# Nanobody substitutions against an iron-dependent repressor

The target is the iron dependent repressor DNA binding domain protein from Eubacteriales.

Target sequence: MIEKKEIYESGEDYLEAILMLSQTLDRVRAIDIVHKLGYSKPSVSIAMKNLKAKGFVEVIRNTITLTPKGLEIAEKMYERHKWVSEFFKTLGVPEDIATSDACKLEHHFSDETFNTLKKYFSNTEKLKNYIDSY

Starting nanobody, numbered sequentially: EVQLVESGGGVVQPGGSLRLSCAASGFTLSRHVMYWYRQAAGIERELIASINPSGVPHYADSVKGRFTISRDNSENTMYLQMNSLRAEDTGLYYCVKLRTPKDSPSPNPFVWGQGTLVTVSS

A model of the two together, with the target as the first chain:
Amino acid sequence: MIEKKEIYESGEDYLEAILMLSQTLDRVRAIDIVHKLGYSKPSVSIAMKNLKAKGFVEVIRNTITLTPKGLEIAEKMYERHKWVSEFFKTLGVPEDIATSDACKLEHHFSDETFNTLKKYFSNTEKLKNYIDSY
Amino acid sequence: EVQLVESGGGVVQPGGSLRLSCAASGFTLSRHVMYWYRQAAGIERELIASINPSGVPHYADSVKGRFTISRDNSENTMYLQMNSLRAEDTGLYYCVKLRTPKDSPSPNPFVWGQGTLVTVSS
Repeated sequence: MIEKKEIYESGEDYLEAILMLSQTLDRVRAIDIVHKLGYSKPSVSIAMKNLKAKGFVEVIRNTITLTPKGLEIAEKMYERHKWVSEFFKTLGVPEDIATSDACKLEHHFSDETFNTLKKYFSNTEKLKNYIDSY
Repeated sequence: EVQLVESGGGVVQPGGSLRLSCAASGFTLSRHVMYWYRQAAGIERELIASINPSGVPHYADSVKGRFTISRDNSENTMYLQMNSLRAEDTGLYYCVKLRTPKDSPSPNPFVWGQGTLVTVSS
């Protein structure tokens, strides 16, 4: 059964960005998201309205905060970002490239594929033995 | 130093009630969105409730109508009133805030308490 998505990649980008911005800013505003993601101000405004309507964020006096529903997605994307970035660095990818590529890829794994990668990576000796056998 | 300390966990019968507390120090609790997480053994953590600086609560569907989040600004403390408890509510309950520049640096985007255990046993 294919699970129906409540939110798409662009929505996931916004929620993760809000979480990441909260680590560097005392409060997160739409203009901060514009600067971080490079999207237009009208696009960010529409996205925030949609995310609010779906119950992922709140906007109070221009401050954007995450609901439990929104934070759950933001945390998932942030954890995936960290794992993929570390995975690439372990393979020898330079940190700047590993982080940039992780940002690009984190939305494009199914849960099944991502969890399979994590399982296989936890068996690093197994991967080495497989490669050596070829 | 920012700290979150949960208390009020215990053993309770199904249908019973408990009130959890989260005492905050090192920051003003009411200036942040505060969250309750829970985790049962072998299961991923679940976000169950939040309260924003304006006092507006949000709840996960799993607890909506049974749990009430609140806070006492004079005591710098957040609460979770849990009513109509079920076996599936058993787990460790954590209060959480998002890390900000005023918190100690960490790769973890959250500031966690130590957790308080709730056991609902029949």

All structures and binding effects described here are computed predictions, and none has been measured experimentally.

## Phenylalanine 110 to histidine

Changing the binder's phenylalanine 110 to histidine leaves predicted affinity about the same. Both rings at this CDR3 position rest against target Leu71 and Glu75. Histidine adds a hydrogen bond to the glutamate, perhaps offset by the cost of desolvating a polar ring. The starting design remains the parent.

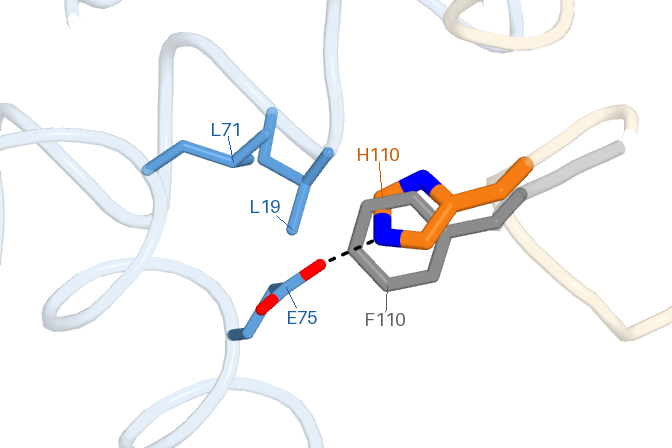
Phenylalanine 110 (gray) to histidine (orange), with target Leu19, Leu71 and Glu75 in blue. These views use one predicted model apiece and draw its polar contacts as dashes; the description keeps to bonds found in a majority of the models.

## Asparagine 52 to arginine and proline 107 to aspartate

The mutant combining asparagine 52 to arginine with proline 107 to aspartate is far inferior by the score. In the parent, Asn52 hydrogen-bonds to target Glu58 and touches target Ile60, while the Pro107 backbone bonds to target Tyr78. The mutant cannot be placed reliably on the target, and neither substitution can be blamed alone.

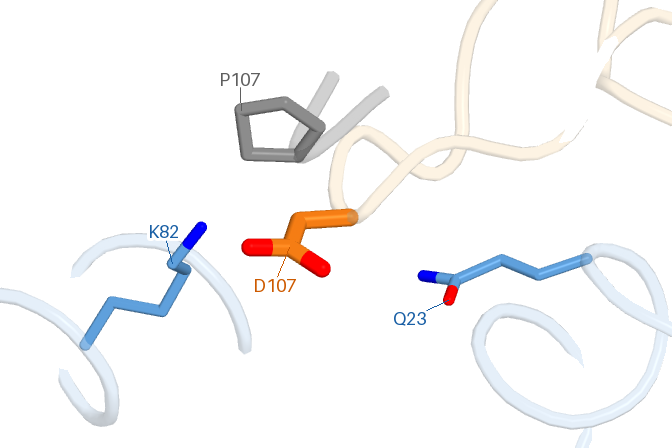
Proline 107 to aspartate, with target Gln23 and Lys82.

## Tyrosine 35 to arginine

Tyrosine 35 to arginine is expected to reduce affinity sharply. This CDR1 tyrosine hydrogen-bonds to the backbone of target Leu66 and lies against target Leu71. Arginine yields no dependable complex, suggesting that a flexible, charged side chain cannot replace a ring that combines packing with a well-placed hydroxyl.

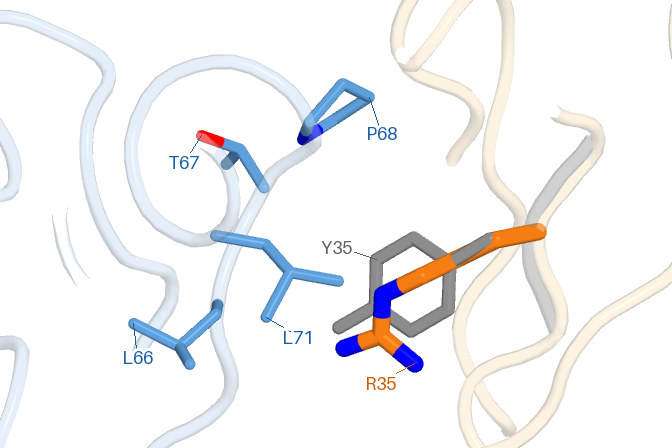
Tyrosine 35 to arginine, laid onto the parent's pose, with target Leu66, Thr67, Pro68 and Leu71.

## Phenylalanine 110 to leucine

The phenylalanine 110 to leucine mutant outperforms the parent in silico. Leucine keeps the contact with target Leu71 and gives up the one with target Glu75. A compact aliphatic group may fit beside the target's leucine more comfortably than either ring does. This mutant becomes the parent.

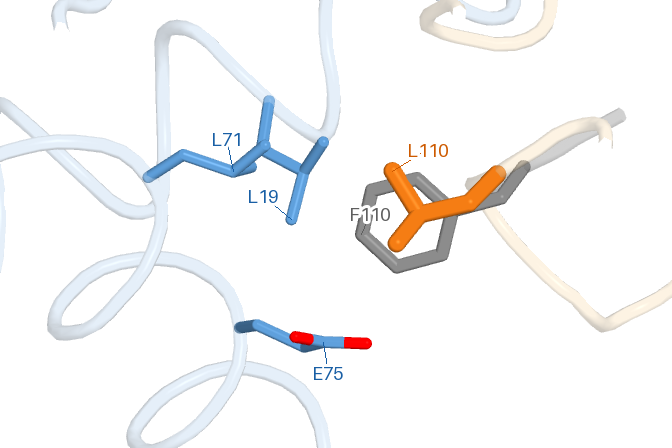
Phenylalanine 110 to leucine, with target Leu19, Leu71 and Glu75.

## Serine 50 to glutamate

Serine 50 to glutamate is expected to hurt considerably. The small CDR2 serine sits against target Pro68, whereas the mutant has no convincing binding mode. There is probably too little room beside the proline ring for a longer, charged side chain.

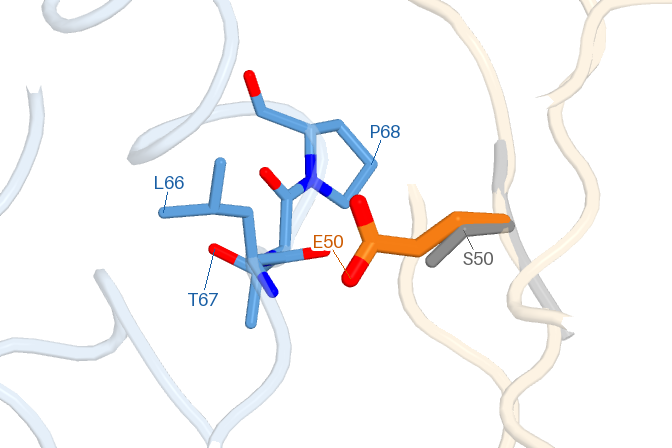
Serine 50 to glutamate, laid onto the parent's pose, with target Leu66, Thr67 and Pro68.

## Proline 101 to lysine

By the score, proline 101 to lysine makes little difference. Proline's packing against target Gln23, Thr24 and Leu25 gives way to a hydrogen bond between the lysine and Gln23 backbones. Elsewhere, binder Leu110 gains contact with target Glu75, and binder Asn52 loses its bond to target Glu58. These changes may cancel, and the parent is kept.

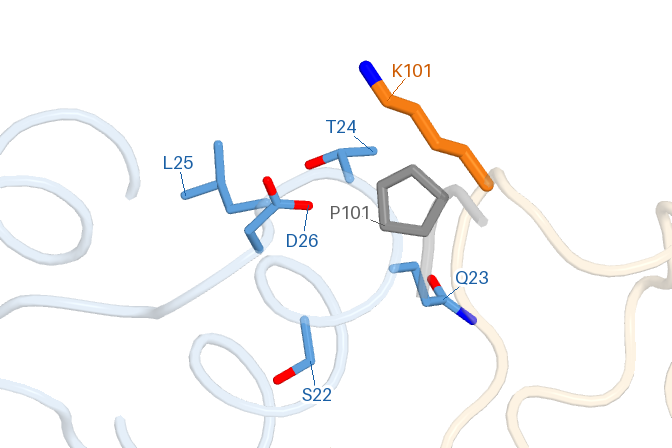
Proline 101 to lysine, with target Ser22 through Asp26.

## Histidine 58 to alanine

The histidine 58 to alanine mutant roughly matches the parent in silico and is not retained. The binder's histidine hydrogen-bonds to target Glu58 and also touches target Thr67 and Pro68. Alanine keeps only the proline contact, so the others apparently contribute little net benefit.

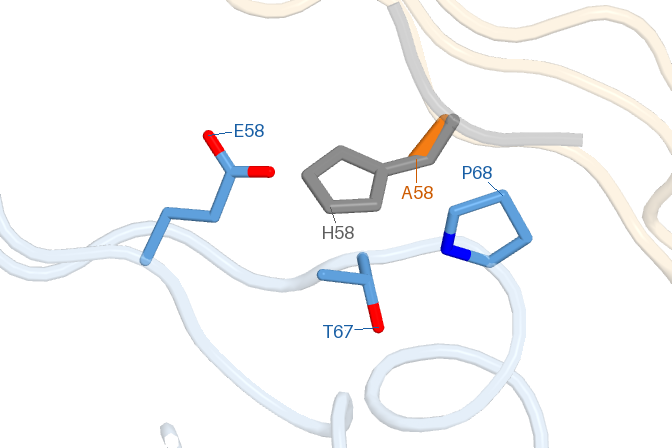
Binder histidine 58 to alanine, with target Glu58, Thr67 and Pro68.

## Tyrosine 35 to threonine and valine 56 to glycine

Together, tyrosine 35 to threonine and valine 56 to glycine are expected to reduce affinity greatly. Binder Tyr35 engages target Leu66 and Leu71, while binder Val56 only grazes target Glu58. No reliable complex emerges for the mutant. Threonine is probably too short to replace the tyrosine, although glycine could also loosen CDR2.

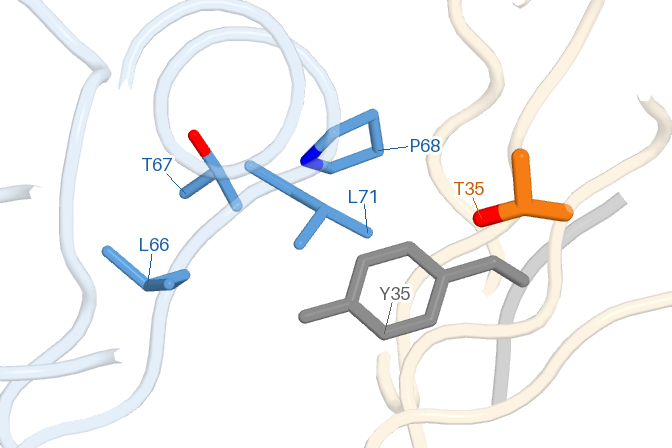
Tyrosine 35 to threonine, with target Leu66, Thr67, Pro68 and Leu71.

## Arginine 99 to threonine

Arginine 99 to threonine is expected neither to help nor to hurt, and the parent stays. Both residues merely brush target Ser22 and Gln23, which suggests that neither arginine's length nor its charge is needed at this CDR3 position.

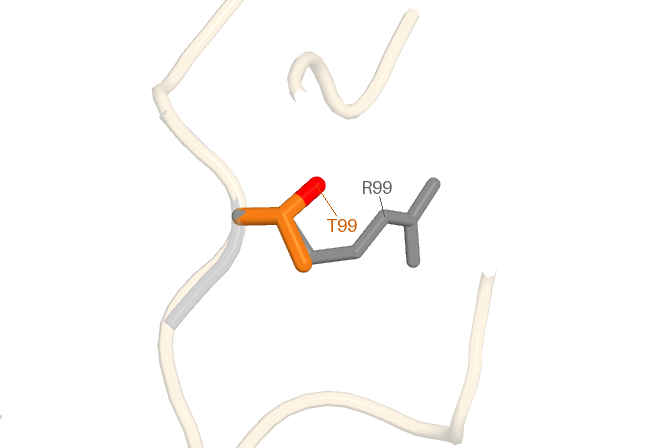
Arginine 99 to threonine, with no target residue close enough to draw.

## Arginine 99 to tyrosine and proline 107 to lysine

Pairing arginine 99 to tyrosine with proline 107 to lysine gives a mutant that underperforms badly in silico. The parent residues make only marginal contacts, Arg99 with target Ser22 and Gln23, and Pro107 with target Gln23 and Tyr78. These do not explain why the mutant lacks a credible pose, though a change in CDR3 shape might.

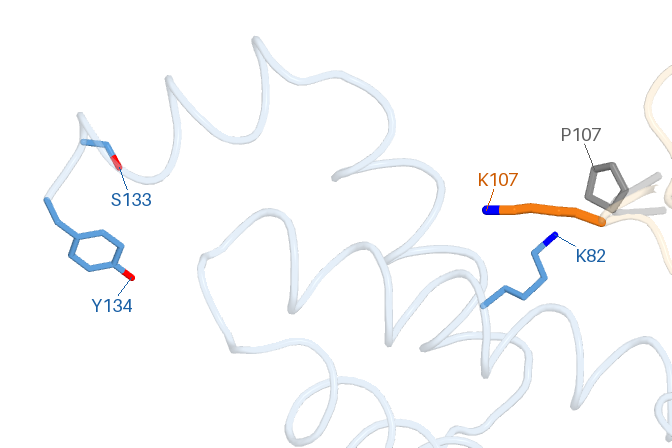
Proline 107 to lysine, with target Lys82, Ser133 and Tyr134.

## Proline 107 to tyrosine

Predicted affinity is essentially unchanged by proline 107 to tyrosine. A backbone hydrogen bond to target Tyr78 replaces proline's faint contacts. Binder Leu110 also reaches target Glu75, while binder Glu44 approaches the like-charged target Asp111. Proline thus appears dispensable here, but the substitution is not carried forward.

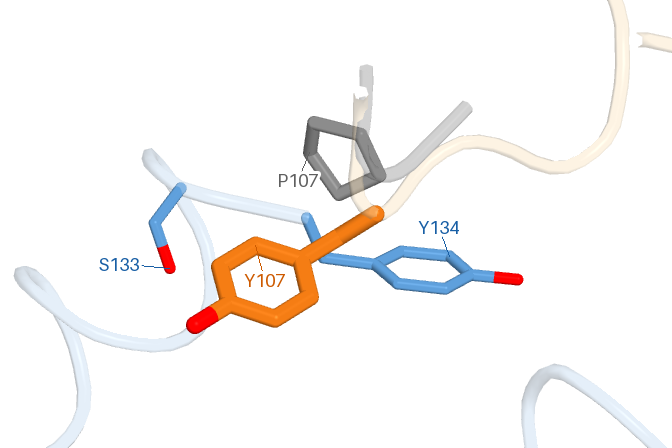
Proline 107 to tyrosine, with target Ser133 and Tyr134.

## Serine 50 to arginine

The serine 50 to arginine mutant is markedly inferior by the score. Serine fits against target Pro68, but arginine, like glutamate, leaves the binder without a trustworthy placement. Because opposite charges fare alike, bulk or burial of any charge is the likelier problem.

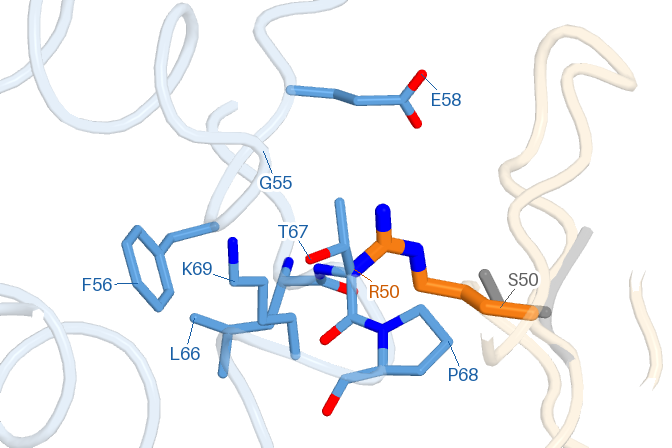
Serine 50 to arginine, laid onto the parent's pose, with target residues including Glu58, Thr67, Pro68 and Lys69.

## Leucine 110 to arginine

Leucine 110 to arginine is expected to hurt severely. Leucine makes a nonpolar contact with target Leu71, and the mutant gives no well-defined complex. Although target Glu75 is nearby, this site seems to accept leucine or a ring much more readily than a long, charged chain.

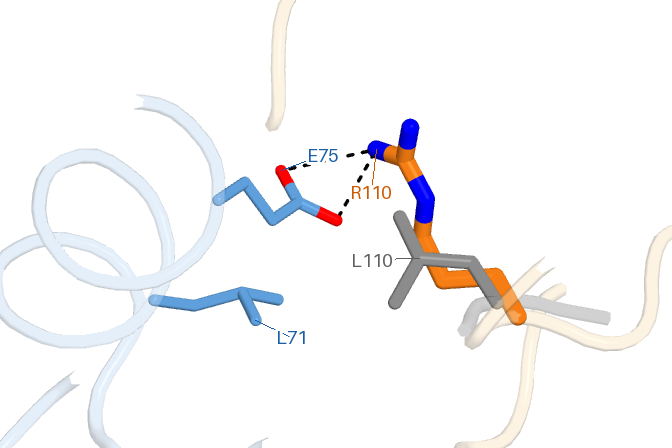
Leucine 110 to arginine, with target Leu71 and Glu75.

## Serine 104 to proline and asparagine 108 to arginine

The combination of serine 104 to proline and asparagine 108 to arginine is expected to enhance affinity, and this mutant becomes the parent. Before and after, position 104 has no persistent target contact and position 108 only skims target Gln23. Elsewhere, binder Tyr35 and Tyr37 gain packing against target Pro68 and Glu75, respectively, while binder Glu44 nears target Asp111, a potentially repulsive pairing. The benefit may be indirect, perhaps through CDR3 conformation, and cannot be assigned to either substitution.

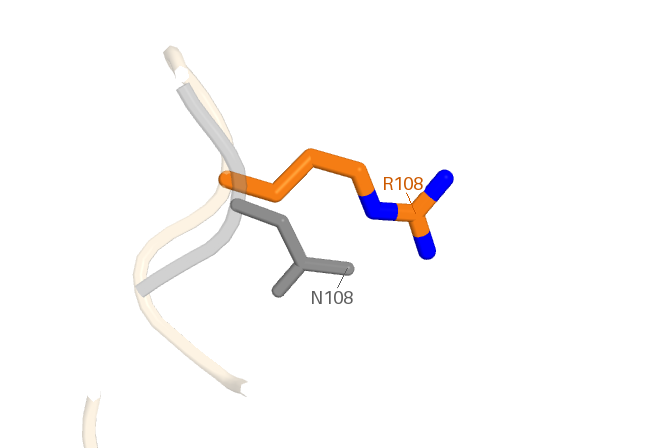
Asparagine 108 to arginine, with no target residue close enough to draw.

## Proline 109 to glycine

In silico, the proline 109 to glycine mutant underperforms the new parent by a wide margin. Proline presses against target Leu19 and Tyr78, which glycine scarcely reaches, and binder Tyr35 loses its packing with target Leu66 and Pro68. Several gains fail to compensate, including a salt bridge from binder Arg108 to target Glu79 and a hydrogen bond from binder Arg99 to the target Gln23 backbone. Proline probably supplies both nonpolar surface and loop rigidity.

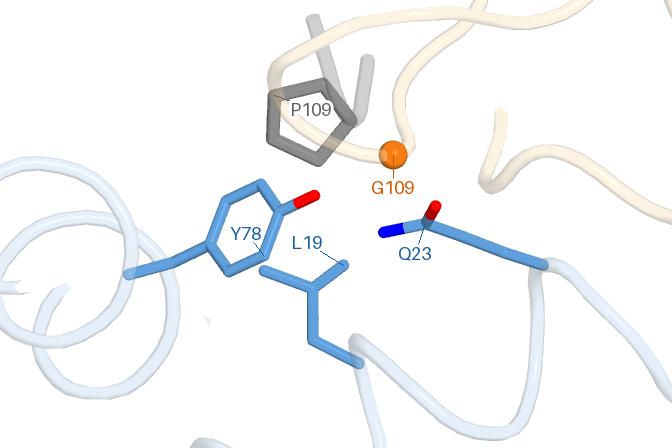
Proline 109 to glycine, with target Leu19, Gln23 and Tyr78.

## Valine 33 to tyrosine and arginine 99 to lysine

Valine 33 to tyrosine with arginine 99 to lysine is expected to reduce affinity substantially. Binder Val33 rests on target Thr65, and binder Arg99 hardly meets target Ser22 and Gln23. The mutant's position on the target is uncertain. Since position 99 tolerates threonine, crowding by the new tyrosine is plausible, but it is not tested alone.

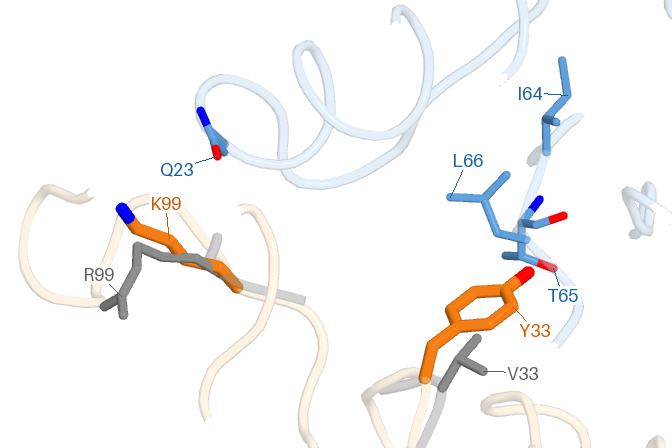
Valine 33 to tyrosine and arginine 99 to lysine, laid onto the parent's pose, with target Gln23, Ile64, Thr65 and Leu66.

## Final design and target preferences

The best design carries phenylalanine 110 to leucine, serine 104 to proline and asparagine 108 to arginine. It is far superior to the start by the score, and its interface is predicted with moderate confidence.

Final sequence: EVQLVESGGGVVQPGGSLRLSCAASGFTLSRHVMYWYRQAAGIERELIASINPSGVPHYADSVKGRFTISRDNSENTMYLQMNSLRAEDTGLYYCVKLRTPKDPPSPRPLVWGQGTLVTVSS

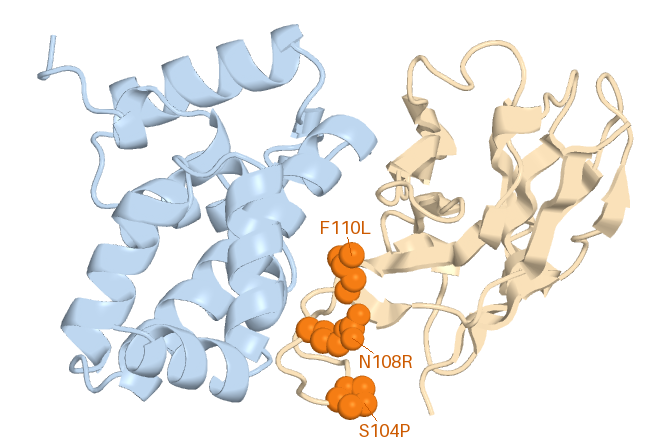
The final complex, with the target in pale blue, the binder in pale orange and side chains that differ from the start as orange spheres.

The predictions favor a binder that covers target Leu19, Pro68, Leu71 and Tyr78 with closely fitting, largely nonpolar side chains. The best-supported binder choices are tyrosine at 35, bonded to the target Leu66 backbone, a small uncharged residue at 50, proline at 109 and leucine at 110. Binder Leu47 and Leu98 extend this packing, while binder Tyr37 and Arg45 form a hydrogen bond and a salt bridge with target Glu75, although none of these residues is varied.

The models also favor keeping Pro104 and Arg108 together in CDR3 and, less certainly, a compact residue at 33. Binder positions 58, 99, 101 and 107 each tolerate the single substitution tested. The changes to avoid are long, charged side chains at 35, 50 or 110 and glycine at 109, where added polar contacts are not predicted to make up for losing the proline.